Minibinder mutations against a Bradyrhizobium phosphotyrosine protein phosphatase I domain-containing protein

Target sequence: MLTTRILRKVVRTWPQLAAAVLAILMTSVPATANEGKTIVFVCLHGVVNSQMAAAYFNRAAQERGLPYTAVSRGIDLFRSVPVRIQDGLALDGLAPANTPQQLTVDDAAAASLVVAFDQVPAERRGPAGVAYWSGIPLGIDDYEATRDQIVRRIDALIPTLADETAGQQARAPTR

Starting binder, 70 residues: MSESERLRRELREAYKELKKRYERYAKRLRRLAAQAGGPAAAAILALMREVEDLFIPVMYFFRYLERRLQ

Folding the sequences together gives this model.
């Protein structure tokens, strides 16, 4: 008696459950996964300047609708983002861009742009090469000065990425 | 081996040892902060901040010196 009623209820709701799962899967496909480009910020330990740069870049790119996502990587990785860096980001309404991760050859190969605060070993460079941002302080020594210099570099970078995005859309037209 | 090559190697080994000790200490402090909660967690995080502020620049300076000796 109960087994038959439970079975009928499961069978009757199967199409609705399948449709709901399918709808969730279809709406869960991120459009940015197929159009987005990755910028990799690299510093020595992967927990200070590269985390700051990725977080401030991601906000700037999102505000301008640019199809770029930044990640942070380290050469000699530390496991956690320092309290001072977490606190500084939080005061600006941000968080670390990603869990601390080592720079891999695959990261470098997939990146549209690699920006480094510290020398990247030759064996971990990819076809995009490495753009070096020199003369920037260490964020744990002087958070605000480091942030301000990083943001200045991001502001200079954004127009070049916007021009590249516009050029790609122009190459796609059917006219 | 040249004097600068020997010094670079010694600096790299000192850096590796300091990094290993720092990471072990930082892991212990993170664990204690997660267990403590409340005012005790805040005190442990303040200690972590002082530890991080001291050791991270020192370790970065070891790598800076090594690079200067190339």

The site is mostly loops. Binder helix 1 runs along target D76 to S80. Binder helix 2 covers target L44, H45, F78, P82 to R84, L138 and I140. All structures and binding changes here are computed, not measured, and reflect how a model judges each predicted interface. Each mutant is made from and compared with the template, the best binder so far.

1. With Y to L at position 60, the binder is predicted to hold the target more loosely. Leucine lies against target L44, H45 and L138, as tyrosine does. Since the partners are the same, the loss may come from giving up the broad ring or its hydroxyl. The template stays.

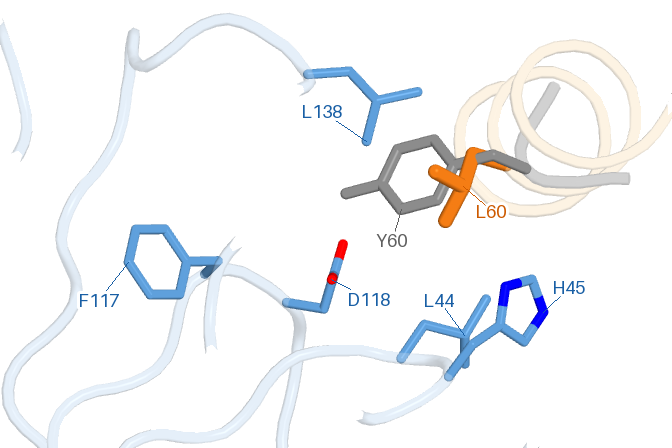
Y to L at position 60 near target L44, H45 and L138, with the old side chain gray, the new one orange and target residues blue. Only one of the repeated predictions is pictured each time, with dashes for its possible hydrogen bonds; some don't hold up in repeat predictions, and the text doesn't count them.

2. The binder with K to R at position 27 and R to E at position 30 underperforms the template in the prediction. Position 27, previously without a lasting contact, now brings a positive charge against target R79. Binder E30 forms a salt bridge to that arginine and keeps the hydrogen bond to target S80. Repulsion may outweigh the new bridge, but the two effects are not separated.

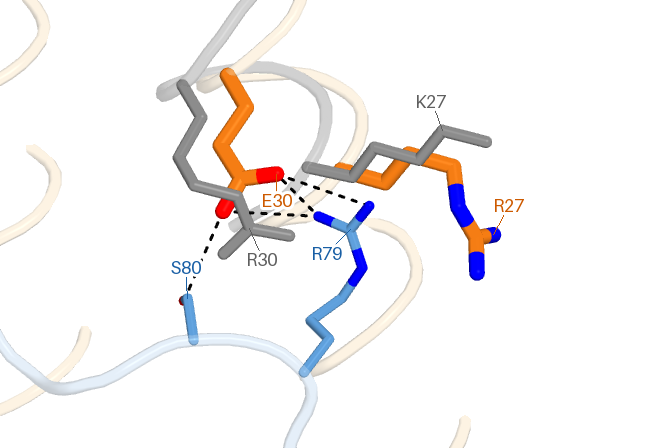
K to R at position 27 and R to E at position 30, with target R79 and S80.

3. Combining R to E at position 30 with E to W at position 52 leaves a far weaker predicted binder, which the model cannot place reliably. In the template, E52 rests on target P82 and hydrogen-bonds to the target V83 backbone. Tryptophan may be too bulky there, though the mutation at 30 could share the blame.

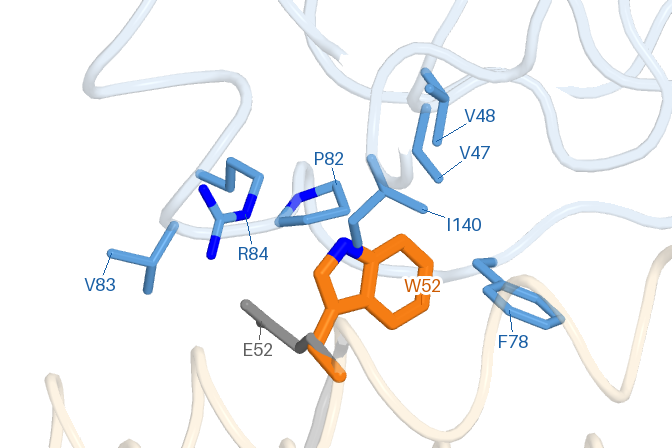
E to W at position 52, overlaid on the template's pose near target P82, V83 and R84.

4. If K to N at position 19 and R to V at position 63 are made, binding is expected to be far worse. No dependable complex emerges. Binder K19 normally reaches target D76, F78 and the L77 backbone, while binder R63 touches target L44 and pairs with D76. Shorter, uncharged side chains probably fall short of these partners.

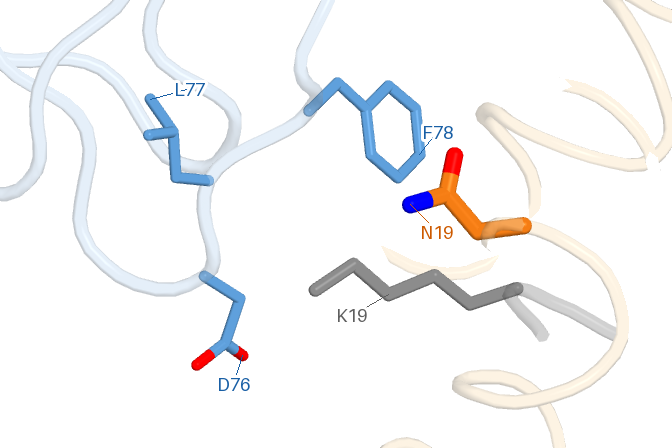
K to N at position 19, with target D76, L77 and F78.

5. Introduced together, L to N at position 45, R to E at position 49 and M to F at position 59 are neutral for predicted binding. Position 45 still only grazes target V83, and position 59 still sits against target H45 and F78. The charge reversal at 49 looks like an even trade: target R84 becomes a salt-bridge partner, while target D87 becomes a like charge. The template is unchanged.

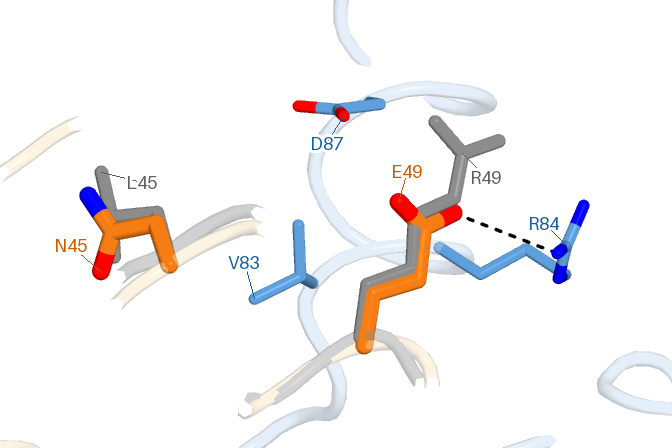
R to E at position 49 and L to N at position 45, with target V83, R84 and D87.

6. Once I to V at position 56 is made, the modelled binder holds about as before. Valine keeps target F78 and I140 but loses P82, and binder E23 slips off target F78. A slightly smaller hydrophobic side chain seems tolerated, though the template keeps isoleucine.

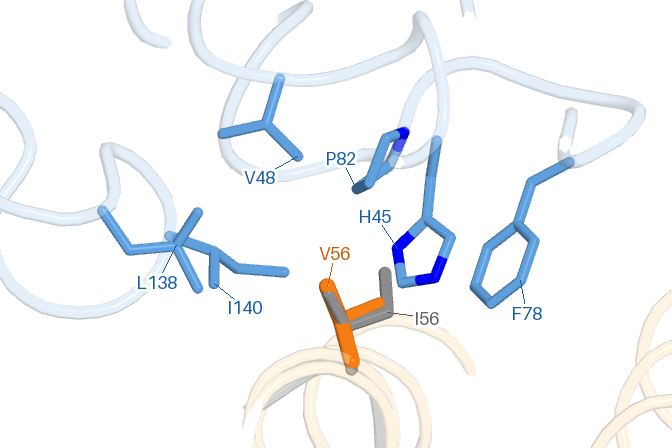
I to V at position 56, with target F78, P82 and I140.

7. The binder with I to E at position 56 falls far below the template in predicted binding and has no trustworthy placement. Isoleucine sits among target F78, P82 and I140. Burying a carboxylate in this nonpolar patch is probably costly, which fits the tolerance for valine.

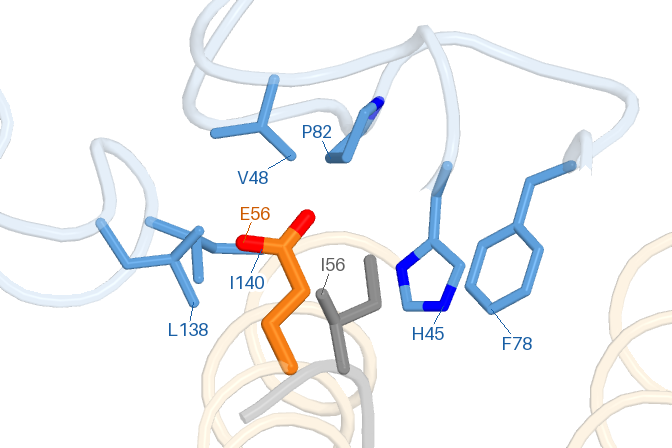
I to E at position 56, overlaid on the template's pose near target F78, P82 and I140.

8. Pairing K to Y at position 19 with R to Q at position 49 gives a much weaker computed binder, with no settled binding mode. Position 49, beside target V83, accepts glutamate in mutant 5. Suspicion therefore falls on losing the lysine and its hydrogen bond to the target L77 backbone, although that mutation is not isolated.

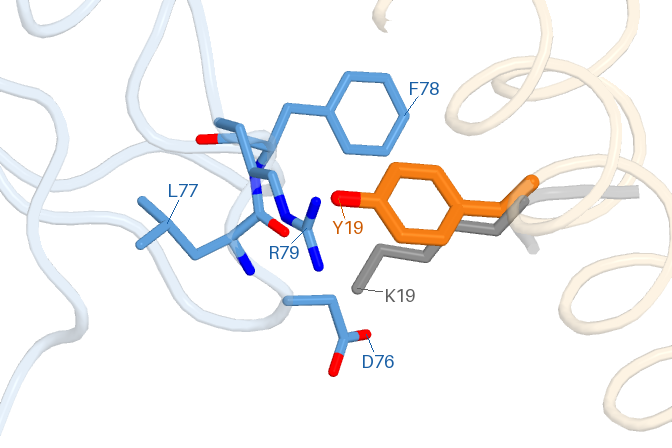
K to Y at position 19, overlaid on the template's pose near target D76, L77 and F78.

9. If E to Q at position 52 is made, the binder is predicted to bind better. Glutamine keeps the contact with target P82 and the hydrogen bond to the target V83 backbone, and binder D53 now also leans on target R84. A neutral amide may be cheaper to shield from water than a carboxylate. This mutant becomes the template.

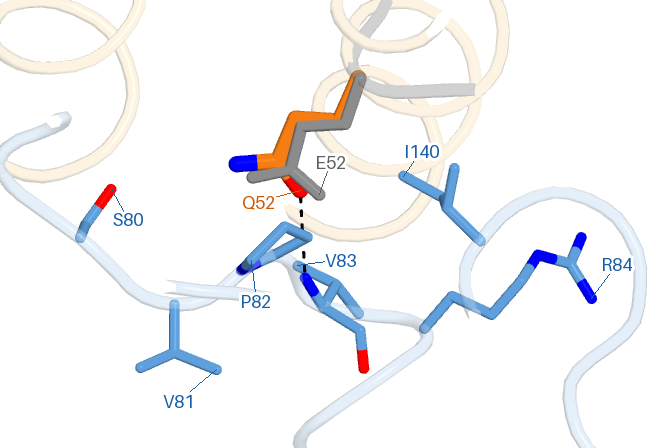
E to Q at position 52, with target P82, V83 and R84.

10. Introduced into this template, D to N at position 53 is a large setback for predicted binding. Aspartate lies against target R84 and forms a salt bridge with it, whereas the mutant cannot be placed with confidence. The lost charge is a tempting explanation, but there are no new contacts to check it against.

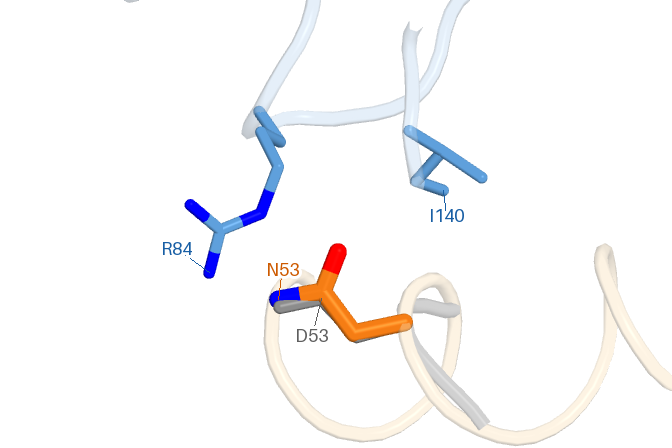
D to N at position 53, overlaid on the template's pose near target R84 and I140.

11. With Y to N at position 15, E to K at position 23 and Y to V at position 60, the modelled binder holds far more loosely, and its placement is uncertain. In the template, Y15 hydrogen-bonds to target H45 and D76, E23 to the target R79 backbone, and Y60 to target D118. Removing both rings and putting lysine near an arginine could each contribute.

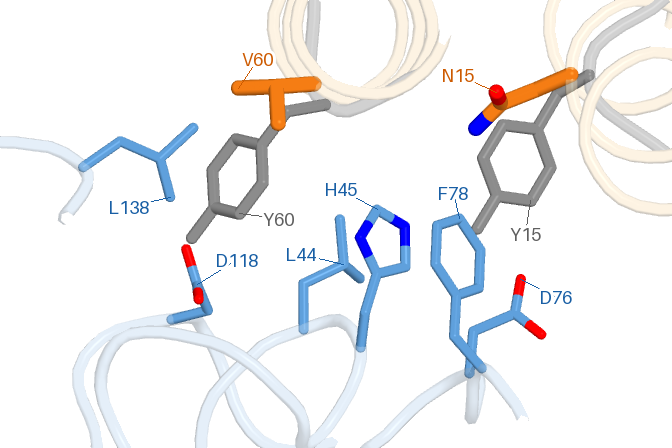
Y to V at position 60 and Y to N at position 15, overlaid on the template's pose near target H45, D76 and D118.

12. The binder with R to Y at position 30 trails the template by a wide margin in predicted binding. Arginine rests on target S80, and the mutant yields no reliable complex. A rigid ring may fit this edge poorly, but so modest a contact does not explain the size of the drop.

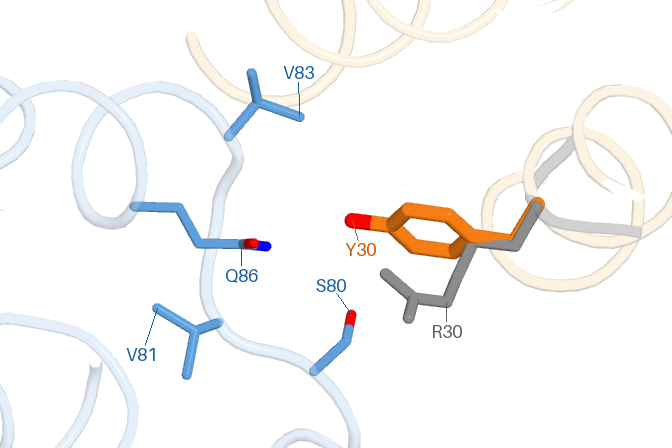
R to Y at position 30, overlaid on the template's pose near target S80, V81 and V83.

13. Mutating D to K at position 53 leaves an about equally good predicted binder. Lysine gives up the salt bridge to target R84 and only brushes target I140, while binder R49 settles against target R84. The bridge thus appears dispensable, and its loss alone cannot explain mutant 10. The template keeps D53.

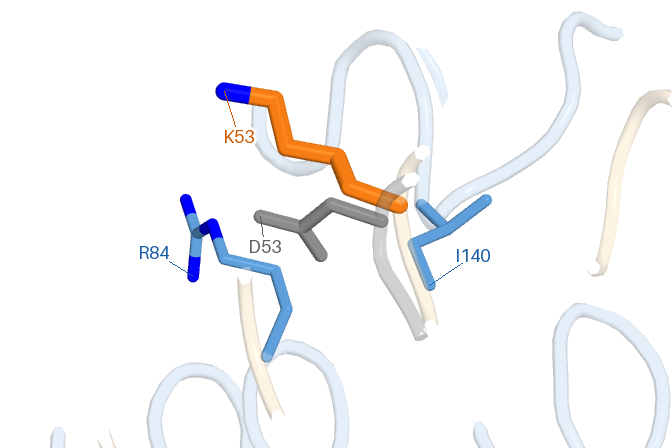
D to K at position 53, with target R84 and I140.

14. If K to R at position 19 is made, the binder is expected to bind far worse, with no dependable placement. Lysine pairs with target D76, hydrogen-bonds to the target L77 backbone and lies on target F78. Arginine keeps the charge, so lysine's length and compact tip probably matter. The asparagine and tyrosine mutants are consistent with this.

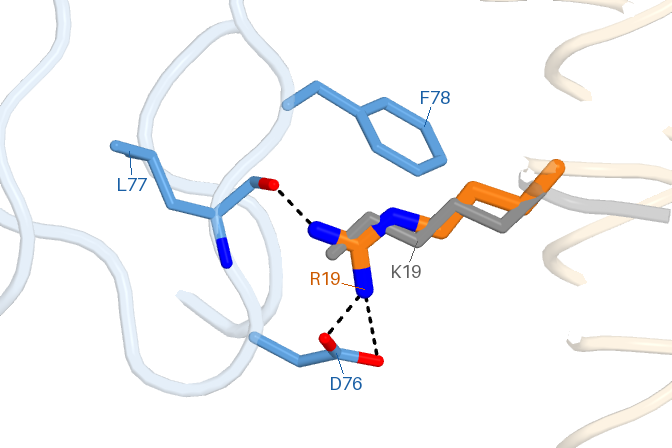
K to R at position 19, with target D76, L77 and F78.

15. Introduced together, R to E at position 12 and R to M at position 49 are a large setback for computed binding. Binder R12 has no persistent target contact, and binder R49 lies on target V83, near the like charge of target R84. The mutant's position is unresolved, and the old contacts do not explain the result.

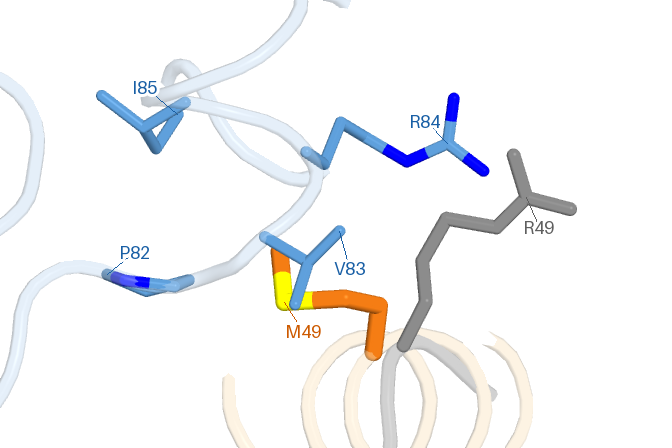
R to M at position 49, overlaid on the template's pose near target V83 and R84.

16. Once K to D at position 27 and R to H at position 63 are made, the binder is predicted to hold more tightly. Binder D27 only skims target R79, but binder E23 gains a salt bridge and a backbone hydrogen bond to it. Histidine stays on target L44 and gives up the bridge to target D76. More negative charge near target R79 plausibly helps, though neither mutation is tested alone. Both enter the template.

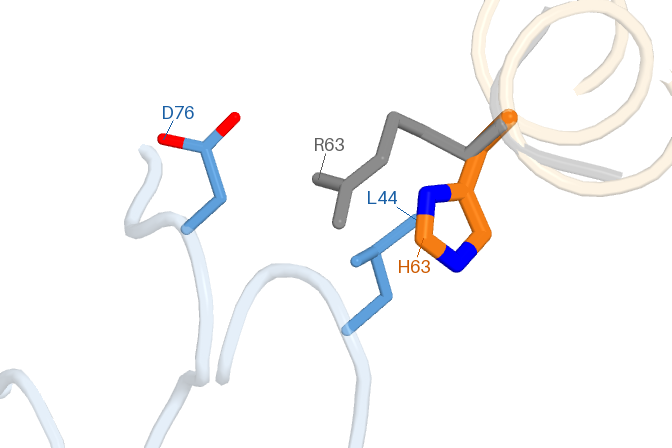
R to H at position 63, with target L44 and D76.

17. Together, R to D at position 24, A to V at position 26 and M to F at position 59 leave a stronger predicted binder. Position 24 goes from a glancing contact with target R79 to a salt bridge. Binder V26 just reaches target S80, and phenylalanine lies on target F78 as methionine does. Losses elsewhere include the hydrogen bond from binder Y15 to target H45. The new charge pair is a likely contributor, but the credit cannot be divided. All three are kept.

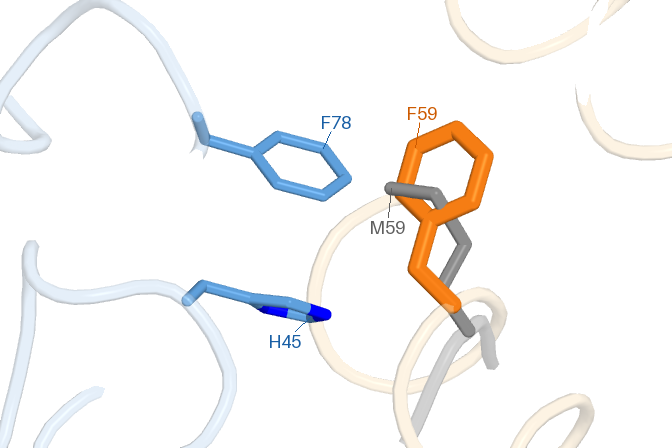
M to F at position 59, with target H45 and F78.

Mutant 17 is the best design overall, with a confidently modelled interface and far better predicted binding than the start. It carries the new residues D24, V26, D27, Q52, F59 and H63.

Final binder: MSESERLRRELREAYKELKKRYEDYVDRLRRLAAQAGGPAAAAILALMREVQDLFIPVFYFFHYLERRLQ

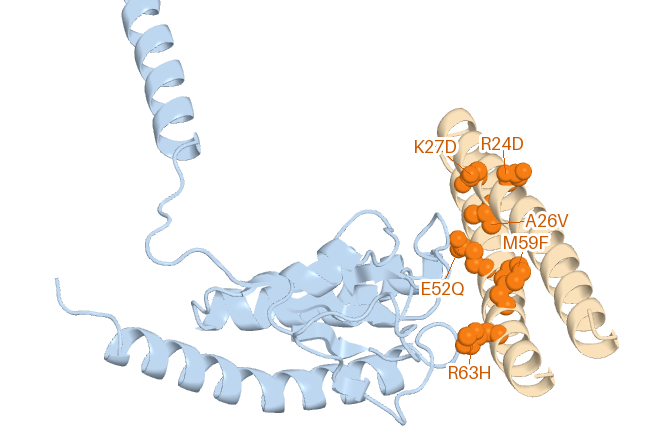
The whole final complex, with the target pale blue, the binder pale orange and side chains that differ from the start as orange spheres.

On binder helix 1, the predictions favor lysine at 19, where it meets target D76, F78 and the L77 backbone. They also favor an acidic patch facing target R79, which forms salt bridges with binder E23, D24 and D27 in the final model. Binder Y15 and Y22 lie on target D76 and F78 respectively, and arginine is preferred to tyrosine at 30, beside target S80.

On binder helix 2, they favor glutamine at 52 against the target V83 backbone, and isoleucine or valine at 56 on the nonpolar patch around target I140. Tyrosine suits 60, covering target L44, H45 and L138 and hydrogen-bonding to target D118. Binder F59 on target F78 and binder H63 on target L44 have support only in combination with other mutations. Positions 49 and 53, near target R84, follow no simple charge rule.

The predictions argue against replacing binder K19, even with arginine, and against glutamate at 56, asparagine at 53 or a smaller aliphatic side chain at 60. Less certainly, they disfavor a bulky ring at 52 and positive charge close to target R79.